# Tuning a minibinder against a UrcA family protein

The starting design was a 65-residue minibinder that laid two helices against its target, a UrcA family protein from Sphingomonadales. Every structure and binding outcome here was computed, not measured.

Target: MNRILATGLFLGATLLSGAAHAQANAMLLAQANDRCMTTYAVRMTKTDATDDAIFAAATEGCKELKAQLFGAIDKEYPADQASGLKSQLDAAEKPNFMKLLQKIRTDRLQRGAN

Starting design: DPEEEEDLENLLAFMYSFQILKEIFSGPEARKLYQKVKKELFEKREKFVEKYGEEEFSLSEFEND

The predicted pose of the binder on its target:
């Protein structure tokens, strides 16, 4: 599943001035949530924690930001679009996080940090 | 130096989050956000280099964006 397809598709479809403003707020919260999750990934890949344990820790630690993101989606998108977007984000979350973990580990090997 | 390590971790987390942003969004509003976040990333790296003098990674892949 390609992360670009799930998110970019919804942003490209809504050009109403209110929808554009609403998408901007959700986009900022999505970035903040991604930053939170990525912080856990960078820190915990330095430990012996398993990938599943890292994902569980990131999910728990960032849950308030995710709730804020989903709340913004509910306020800023029509109900059917909001439901579809949240479902797509939930479905993509773990696979994308696992790819992030692999990239972080690969980059460290290339830098000689291990 | 634990302070340097923490600052590096935060810089790397910001960079990896920025890479995801580059891949997900399209359109003029997304491009404006991308350029703003890119400027923040380069500023954070510059401050890191000023403070510690050492860097182990490059942002050159983003310079032409």
């Amino acid at each position: 599943m390609n992360r670009i397809l799930a998110t970019g598709l919804f942003l490209g479809a809504t050009l109403l001035s209110g929808a554009a403003h609403a998408q901007a707020n959700a986009m900022l919260l999505a970035q903040a949530n991604d930053r939170c999750m990525t912080t856990y990934a960078v820190r915990m890949t330095k430990t012996d924690a398993t990938d599943d344990a890292i994902f569980a820790a990131a999910t728990e630690g960032c849950k308030e930001l995710k709730a804020q993101l989903f709340g913004a989606i509910d306020k800023e998108y029509p109900a059917d679009q909001a439901s579809g977007l949240k479902s797509q984000l939930d479905a993509a979350e773990k696979p994308n996080f696992m790819k992030l973990l692999q990239k972080i580990r690969t980059d460290r090997l290339q830098r000689g940090a291990n | 130096d634990p302070e340097e390590e923490e600052d590096l971790e935060n810089l790397l987390a910001f960079m990896y989050s920025f890479q995801i942003l580059k891949e997900i969004f399209s359109g003029p509003e997304a491009r404006k956000l991308y350029q703003k976040v890119k400027k923040e990333l380069f500023e954070k790296r510059e401050k890191f280099v000023e403070k510690y003098g050492e860097e182990e990674f490059s942002l050159s892949e983003f310079e032409n964006d």

The binder's first helix supplied most of the interface. Its E5, E9 and N10 met the target's positively charged R43 and K46, while its L12, A13, F14, S17 and I20 lay along the target helix between D34 and V42. Binder Y16 nestled among target T38, V42, L100, K103 and I104 and hydrogen-bonded to D107. The binder's loop residue F25 and second-helix residues L33 and V37 covered target M27, L28 and Q31, and its E56, in a loop near the tail, rested on target R111.

Each mutant was made from the best design so far, the incumbent, and compared with it. Substitutions always refer to the binder.

1. E23S, late in the first helix, left predicted affinity about the same. Neither glutamate nor serine kept a lasting contact with the target, which probably explains the indifference. The binder shifted and brought its E29 against target A20, to no clear benefit, and the starting design remained the incumbent.

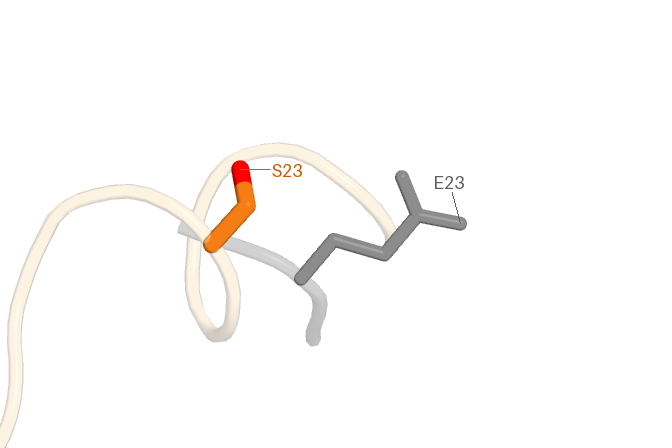
E23S with the old binder overlaid on the new pose, the old side chain in gray and the new in orange; target residues, blue in other close-ups, are too distant to appear. In every panel, a dashed line is a polar contact in that particular model; a bond that most other predictions lack is treated as absent in the text.

2. E6Y and L12M, both in the first helix, were together computed to be neutral. Tyrosine reached target R43, where glutamate had made no lasting contact, and methionine took over leucine's place against target V42. The added contact brought no evident advantage, and neither substitution was kept.

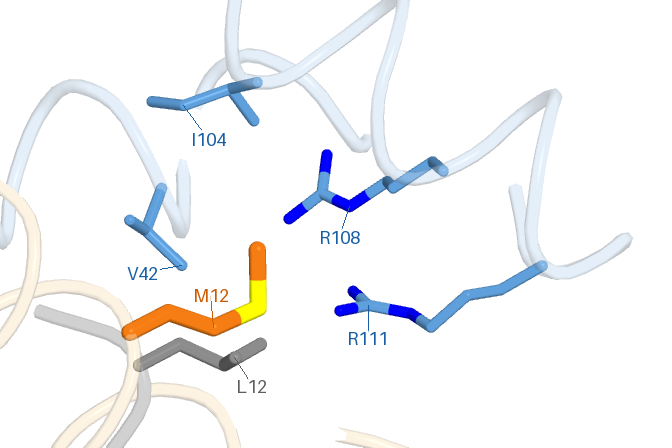
L12M beside target V42, I104, R108 and R111.

3. L33G, in the second helix, was predicted to destabilize the complex. Leucine had covered target M27 and L28, and the mutant could not be placed reliably on the target. Glycine offers no side chain to that hydrophobic patch and also tends to loosen helices, so either effect could be responsible.

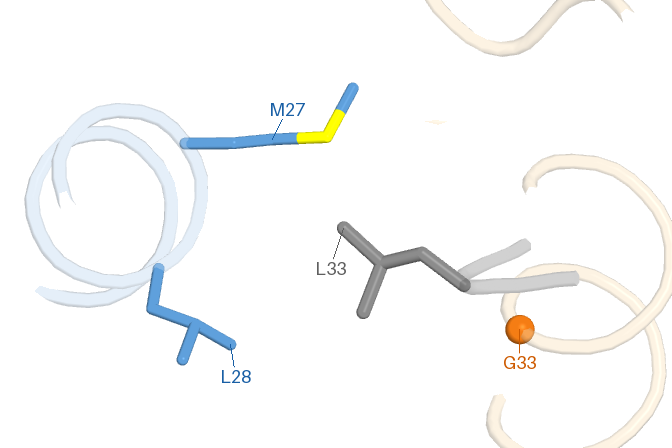
L33G beside target M27 and L28.

4. With I24R, at the end of the first helix, predicted affinity was much higher. Isoleucine had found no regular partner, whereas the long, positively charged arginine formed a salt bridge with target D34. That pairing plausibly drove the gain in this design, although the binder also moved, bringing its K44 near the like charge of target R35. This mutant became the incumbent.

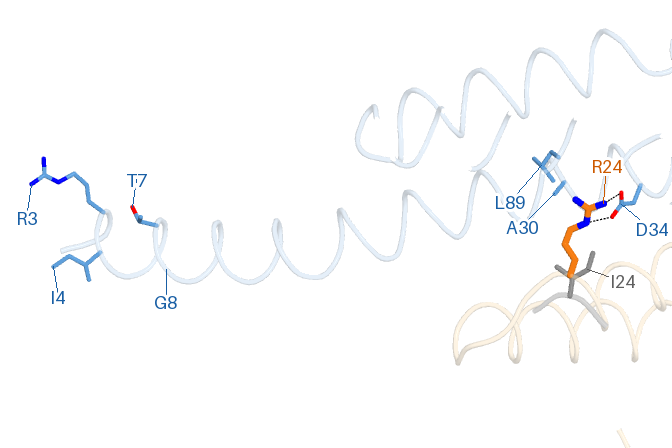
I24R with target residues including A30, D34 and L89.

5. The predicted effect of Q19F, in the first helix, was negative. Glutamine had only grazed target K103, and phenylalanine pressed against it. A polar side chain may be the better neighbor for that lysine, but the contacts alone did not explain the loss.

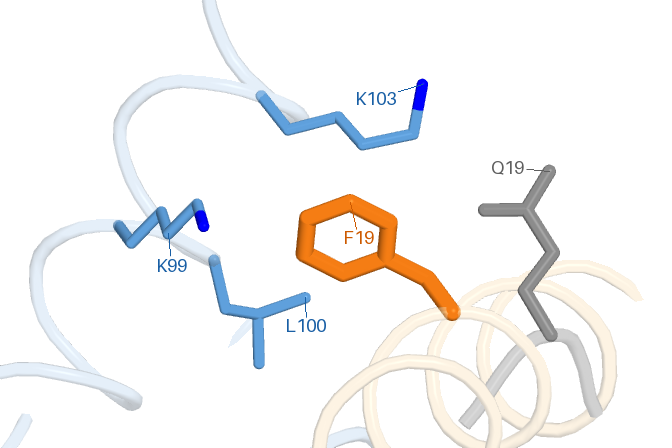
Q19F beside target K99, L100 and K103.

6. E9D, in the first helix, made little difference to predicted affinity. Glutamate had formed salt bridges with both R43 and K46 of the target. In a shifted pose, the shorter aspartate kept the K46 bridge and the contact with target V42, suggesting that one bridge was enough here. The incumbent stayed.

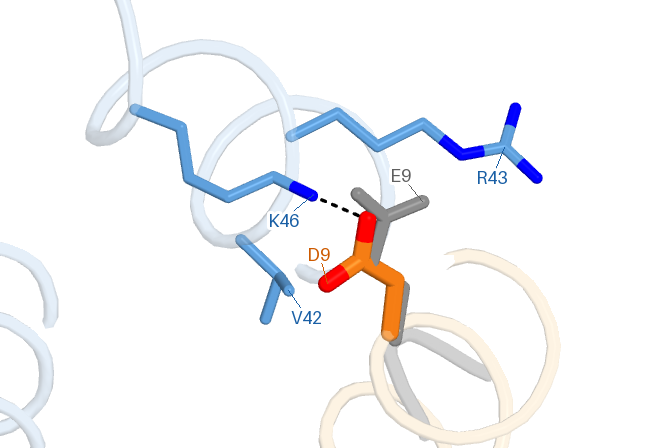
E9D beside target V42, R43 and K46.

7. E6L and I20V in the first helix, combined with the loop substitutions F25N and E56K, were computed to be unfavorable. Binder positions 6, 20 and 56 touched the target only lightly before and after. The sharper change was at 25, where phenylalanine had covered target M27 and A30 and the small, polar asparagine held on to nothing. Binder A13 also lost its backbone hydrogen bond to target T38. Removing the ring is a likely cause, though it was not tested alone.

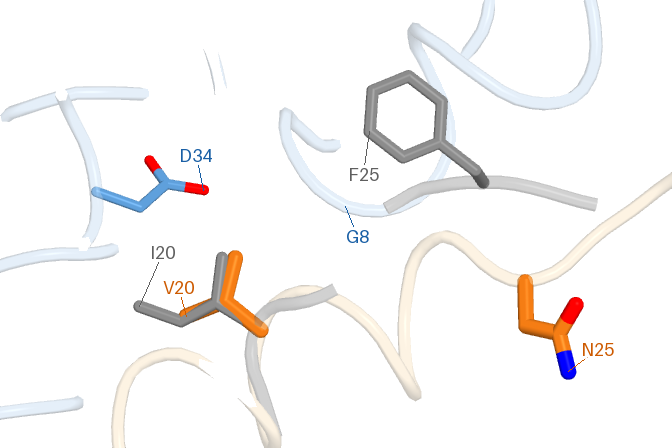
F25N and I20V with target G8 and D34, the old binder overlaid on the new pose.

8. V37L in the second helix and E56P in the tail loop were predicted to stabilize the complex. Valine had scarcely reached target Q31, and the longer leucine settled against it. Proline, like glutamate, only brushed target R111, while binder K44 no longer sat close to target R35. Better packing and less repulsion may both have helped, but the credit could not be divided. Both substitutions were carried forward.

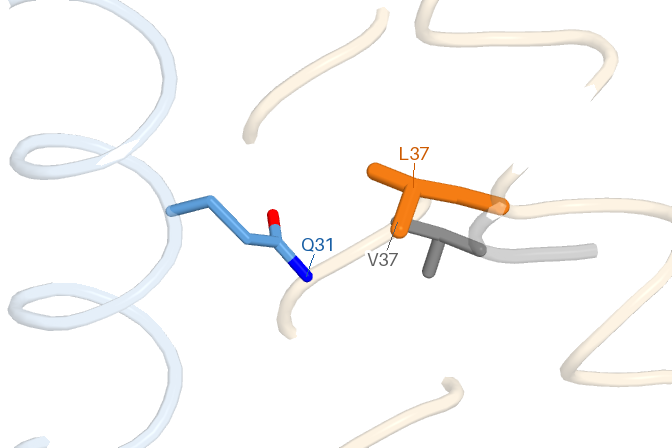
V37L beside target Q31.

9. For E9A, F18Y and I20Q in the first helix, plus E29G in the second, predicted affinity was much lower. Alanine gave up the salt bridges to target R43 and K46, and glutamine at 20 lay against target L100 instead of D34. Binder positions 18 and 29 lost their faint contacts. As the binder moved, its A13 lost the hydrogen bond to target T38 and its F25 left target M27. The damage may well have had several sources.

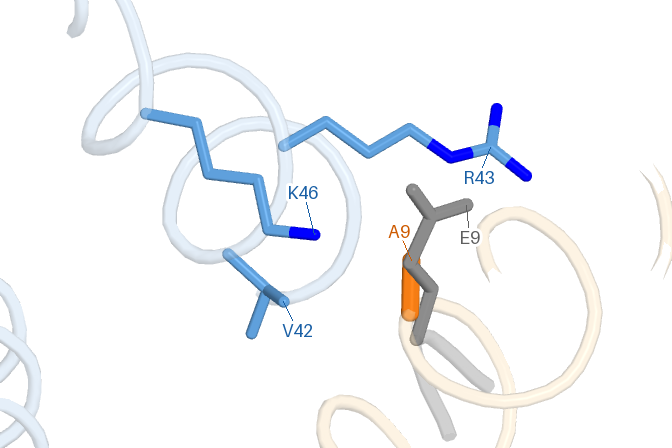
E9A beside target V42, R43 and K46.

10. E9D and I20V in the first helix, L33F in the second and P56V in the tail loop had a positive predicted effect. Phenylalanine kept leucine's contacts with target M27 and L28 and extended to Q31. Aspartate retained the salt bridge to target K46 but not R43, valine at 20 stayed on target D34, and position 56 remained peripheral. The pose adjusted, seating binder S17 on target T38 and binder L21 on target A30. The broader ring at 33 is an appealing explanation, but it was not isolated. All four entered the incumbent.

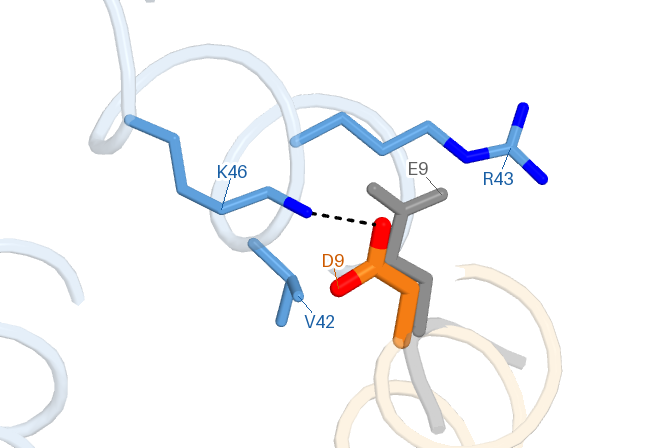
E9D with target V42, R43 and K46 nearby.

11. Pairing V20I in the first helix with F25Y in the following loop lowered predicted affinity. Isoleucine only skimmed target D34, where valine had rested, and tyrosine held target M27 but not A30. Binder S17 traded its contact with target T38 for a hydrogen bond to target Q31, and binder L21 came off target A30. This mutant alone could not show which substitution unsettled the fit.

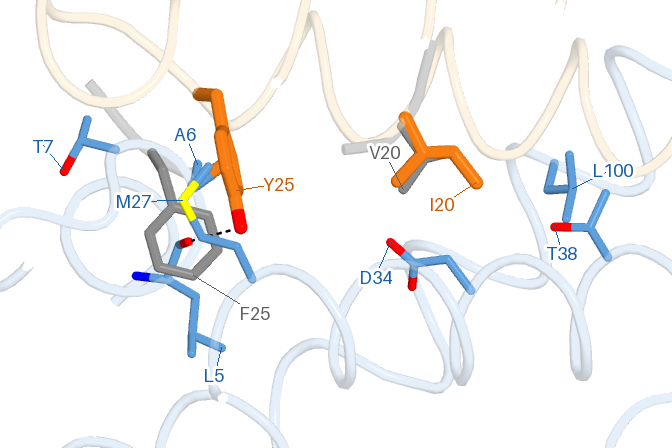
F25Y and V20I with target residues including M27, D34, T38 and L100, the old binder overlaid on the new pose.

12. D9Q, N10D and F14Q in the first helix, with A30V in the second, were computed to be strongly unfavorable. Neutral glutamine at 9 still touched target K46 but could not form a salt bridge, and position 10 lost its hydrogen bond to target R43. Glutamine at 14 stayed against target R35, while valine at 30 made firmer contact with target M27. The lost polar links may have outweighed that extra packing in the altered pose.

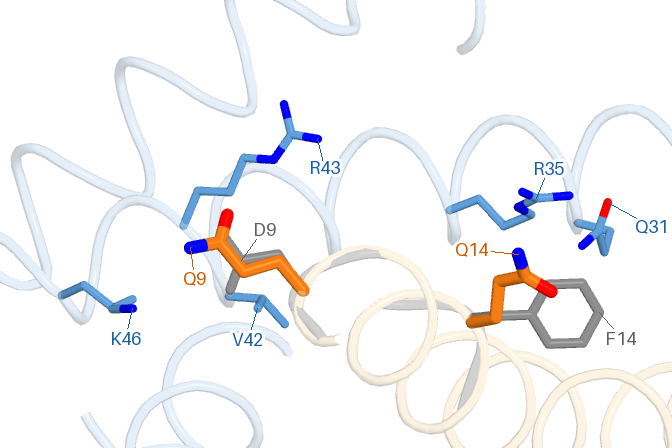
D9Q and F14Q beside target Q31, R35, V42, R43 and K46.

13. S17K, L21I and R24Y in the first helix, with L37Q in the second, were predicted to destabilize the complex greatly. Serine had fitted against target D34, R35 and T38, whereas lysine met only D34. Isoleucine at 21 made just glancing contacts, and tyrosine exchanged the D34 salt bridge for target Q88, L89 and a hydrogen bond to N96. Position 37 stayed on target Q31, but binder L12 left target V42 and binder F25 met target L85. One reading is that lysine was too large for its site and displaced the helix.

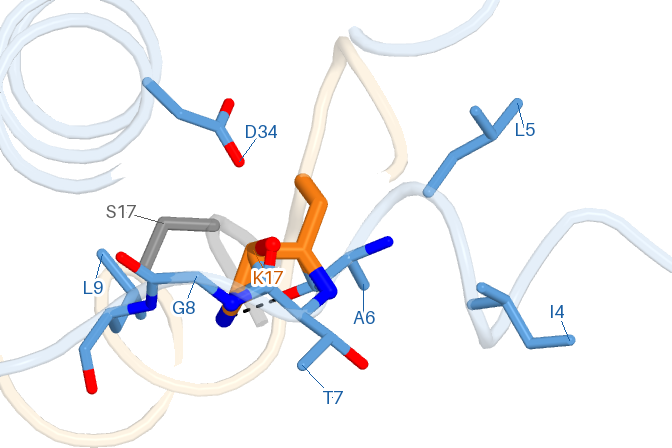
S17K beside target D34 and the stretch from I4 to L9.

14. V20I alone left predicted affinity essentially unchanged, and valine was retained. The pose shifted so that this first-helix side chain lay against target L100 instead of D34. The position appeared to accept either branched residue, which pointed suspicion at the tyrosine in mutant 11.

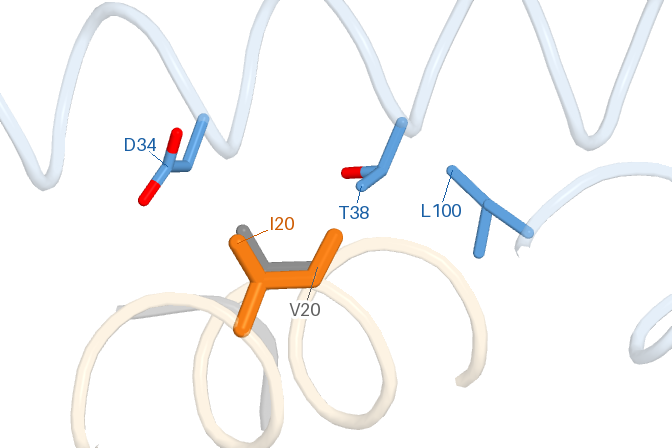
V20I beside target D34, T38 and L100.

15. On its own, the loop substitution F25Y had a strongly negative predicted effect. Tyrosine kept target M27 but lost A30, and the binder moved. Its A13 and S17 lost their hydrogen bond and packing, respectively, with target T38, and its V20 left target D34. Tyrosine adds only a hydroxyl, so this nonpolar patch seems to accommodate the extra polarity or length poorly.

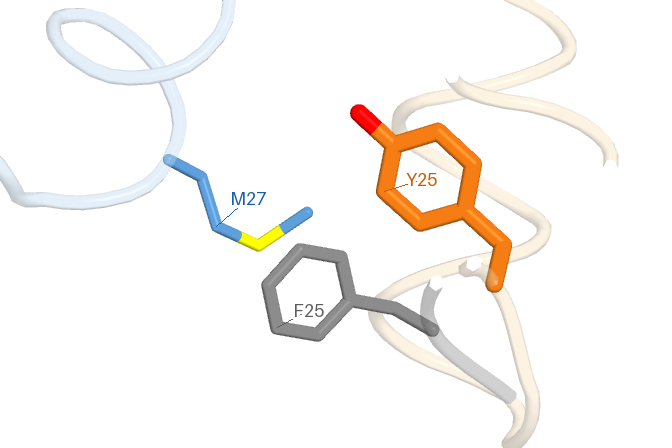
F25Y with target M27, the old binder overlaid on the new pose.

16. With F25Y and V56P, both in loops, predicted affinity was much lower. In the shifted pose, tyrosine merely brushed target M27 and A30, where phenylalanine had sat snugly. Position 56 stayed at the fringe of target R111 either way, so the result resembled that of F25Y alone.

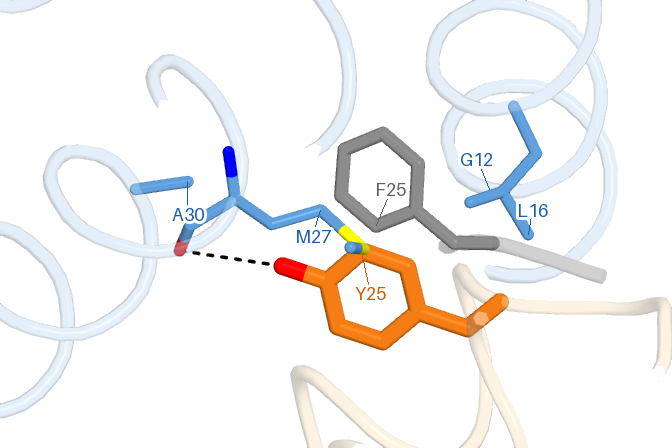
F25Y with target G12, L16, M27 and A30, the old binder overlaid on the new pose.

17. E5R and A13L in the first helix, E29D in the second and E54L in the tail loop were computed to be highly unfavorable. No reliable pose emerged, leaving only the old contacts as clues. Binder E5 had paired with target K46, which arginine would tend to repel. Binder A13 had sat against target T38 and T39, where leucine may not fit. Positions 29 and 54 had little or no contact, making them less likely culprits.

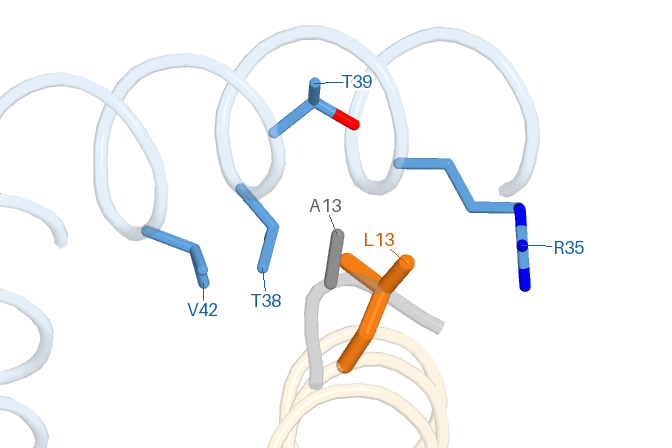
A13L beside target R35, T38, T39 and V42.

18. Q19L in the first helix, together with F25Y in the loop, was predicted to destabilize the complex. Leucine, like glutamine, hardly engaged target K103. Tyrosine again held target M27 without A30, and binder V20 slipped off target D34 as the pose changed. The loss was milder than with F25Y alone, for reasons the contacts at 19 did not reveal.

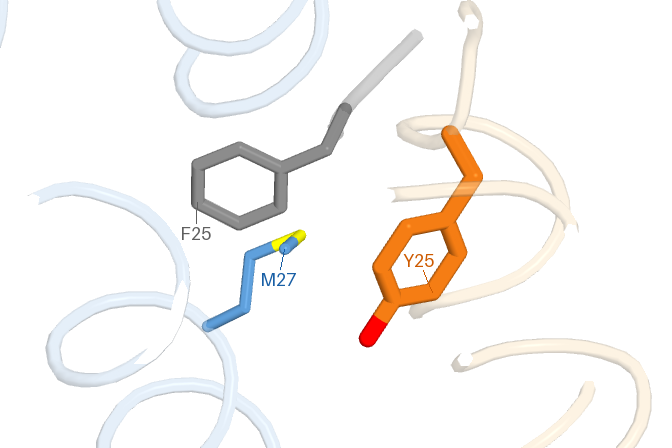
F25Y near target M27, with the old binder superimposed on the new pose.

19. R24I, restoring the original residue at the end of the first helix, was computed to be about neutral. The salt bridge to target D34 disappeared, but isoleucine now lay against target Q88 and L89. Binder S17 left target T38 and hydrogen-bonded to target Q31, binder V20 gained a backbone hydrogen bond to target D34, and binder L21 moved from target A30 and Q31 to M27. These contacts may have compensated, suggesting that arginine's value depended on the rest of the design. The incumbent kept R24.

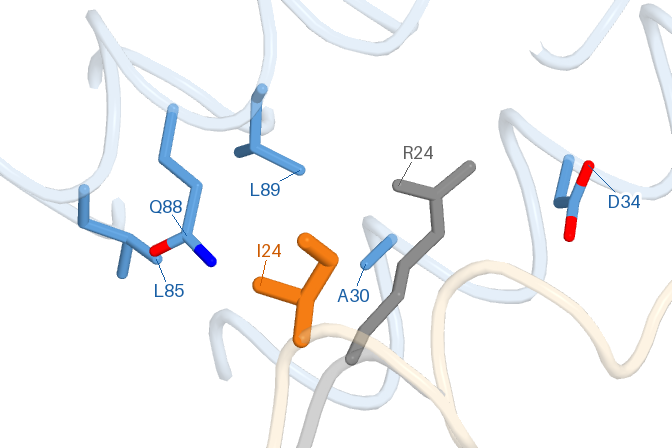
R24I beside target A30, D34, L85, Q88 and L89.

The best design overall was mutant 10, which differed from the start by E9D, I20V, I24R, L33F, V37L and E56V. Its predicted affinity was much higher than the starting design's, and its interface was modelled with confidence.

Final design: DPEEEEDLDNLLAFMYSFQVLKERFSGPEARKFYQKLKKELFEKREKFVEKYGEEVFSLSEFEND

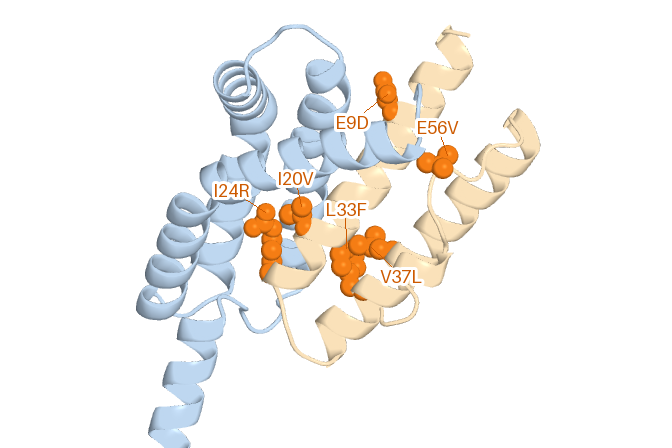
The final complex, with the target in pale blue, the binder in pale orange and side chains that differ from the start as orange spheres.

So what does this target want? The predictions favor a first helix with acidic residues at binder positions 5 and 9 facing target K46, and asparagine at 10 facing target R43. Glutamate and aspartate both served at 9. Along the middle, they favor keeping small residues at 13 and 17 against target T38, although the evidence for both the charged end and these small residues came from combined substitutions. Valine or isoleucine suited position 20. Binder Y16 made broad contacts but was never varied. Arginine at 24, facing target D34, gave a large predicted gain early on, yet isoleucine did about as well in the final design.

Around target M27, L28, A30 and Q31, the predictions favor generous hydrophobic cover, with phenylalanine at binder positions 25 and 33 and leucine at 37, the last two having arrived alongside other changes. The clearest things to avoid are tyrosine at 25, glycine at 33 and phenylalanine at 19, each of which lowered predicted affinity by itself. Combinations that removed the acid at 5 or 9, enlarged 13 or 17, or put asparagine at 25 were also computed to be unfavorable.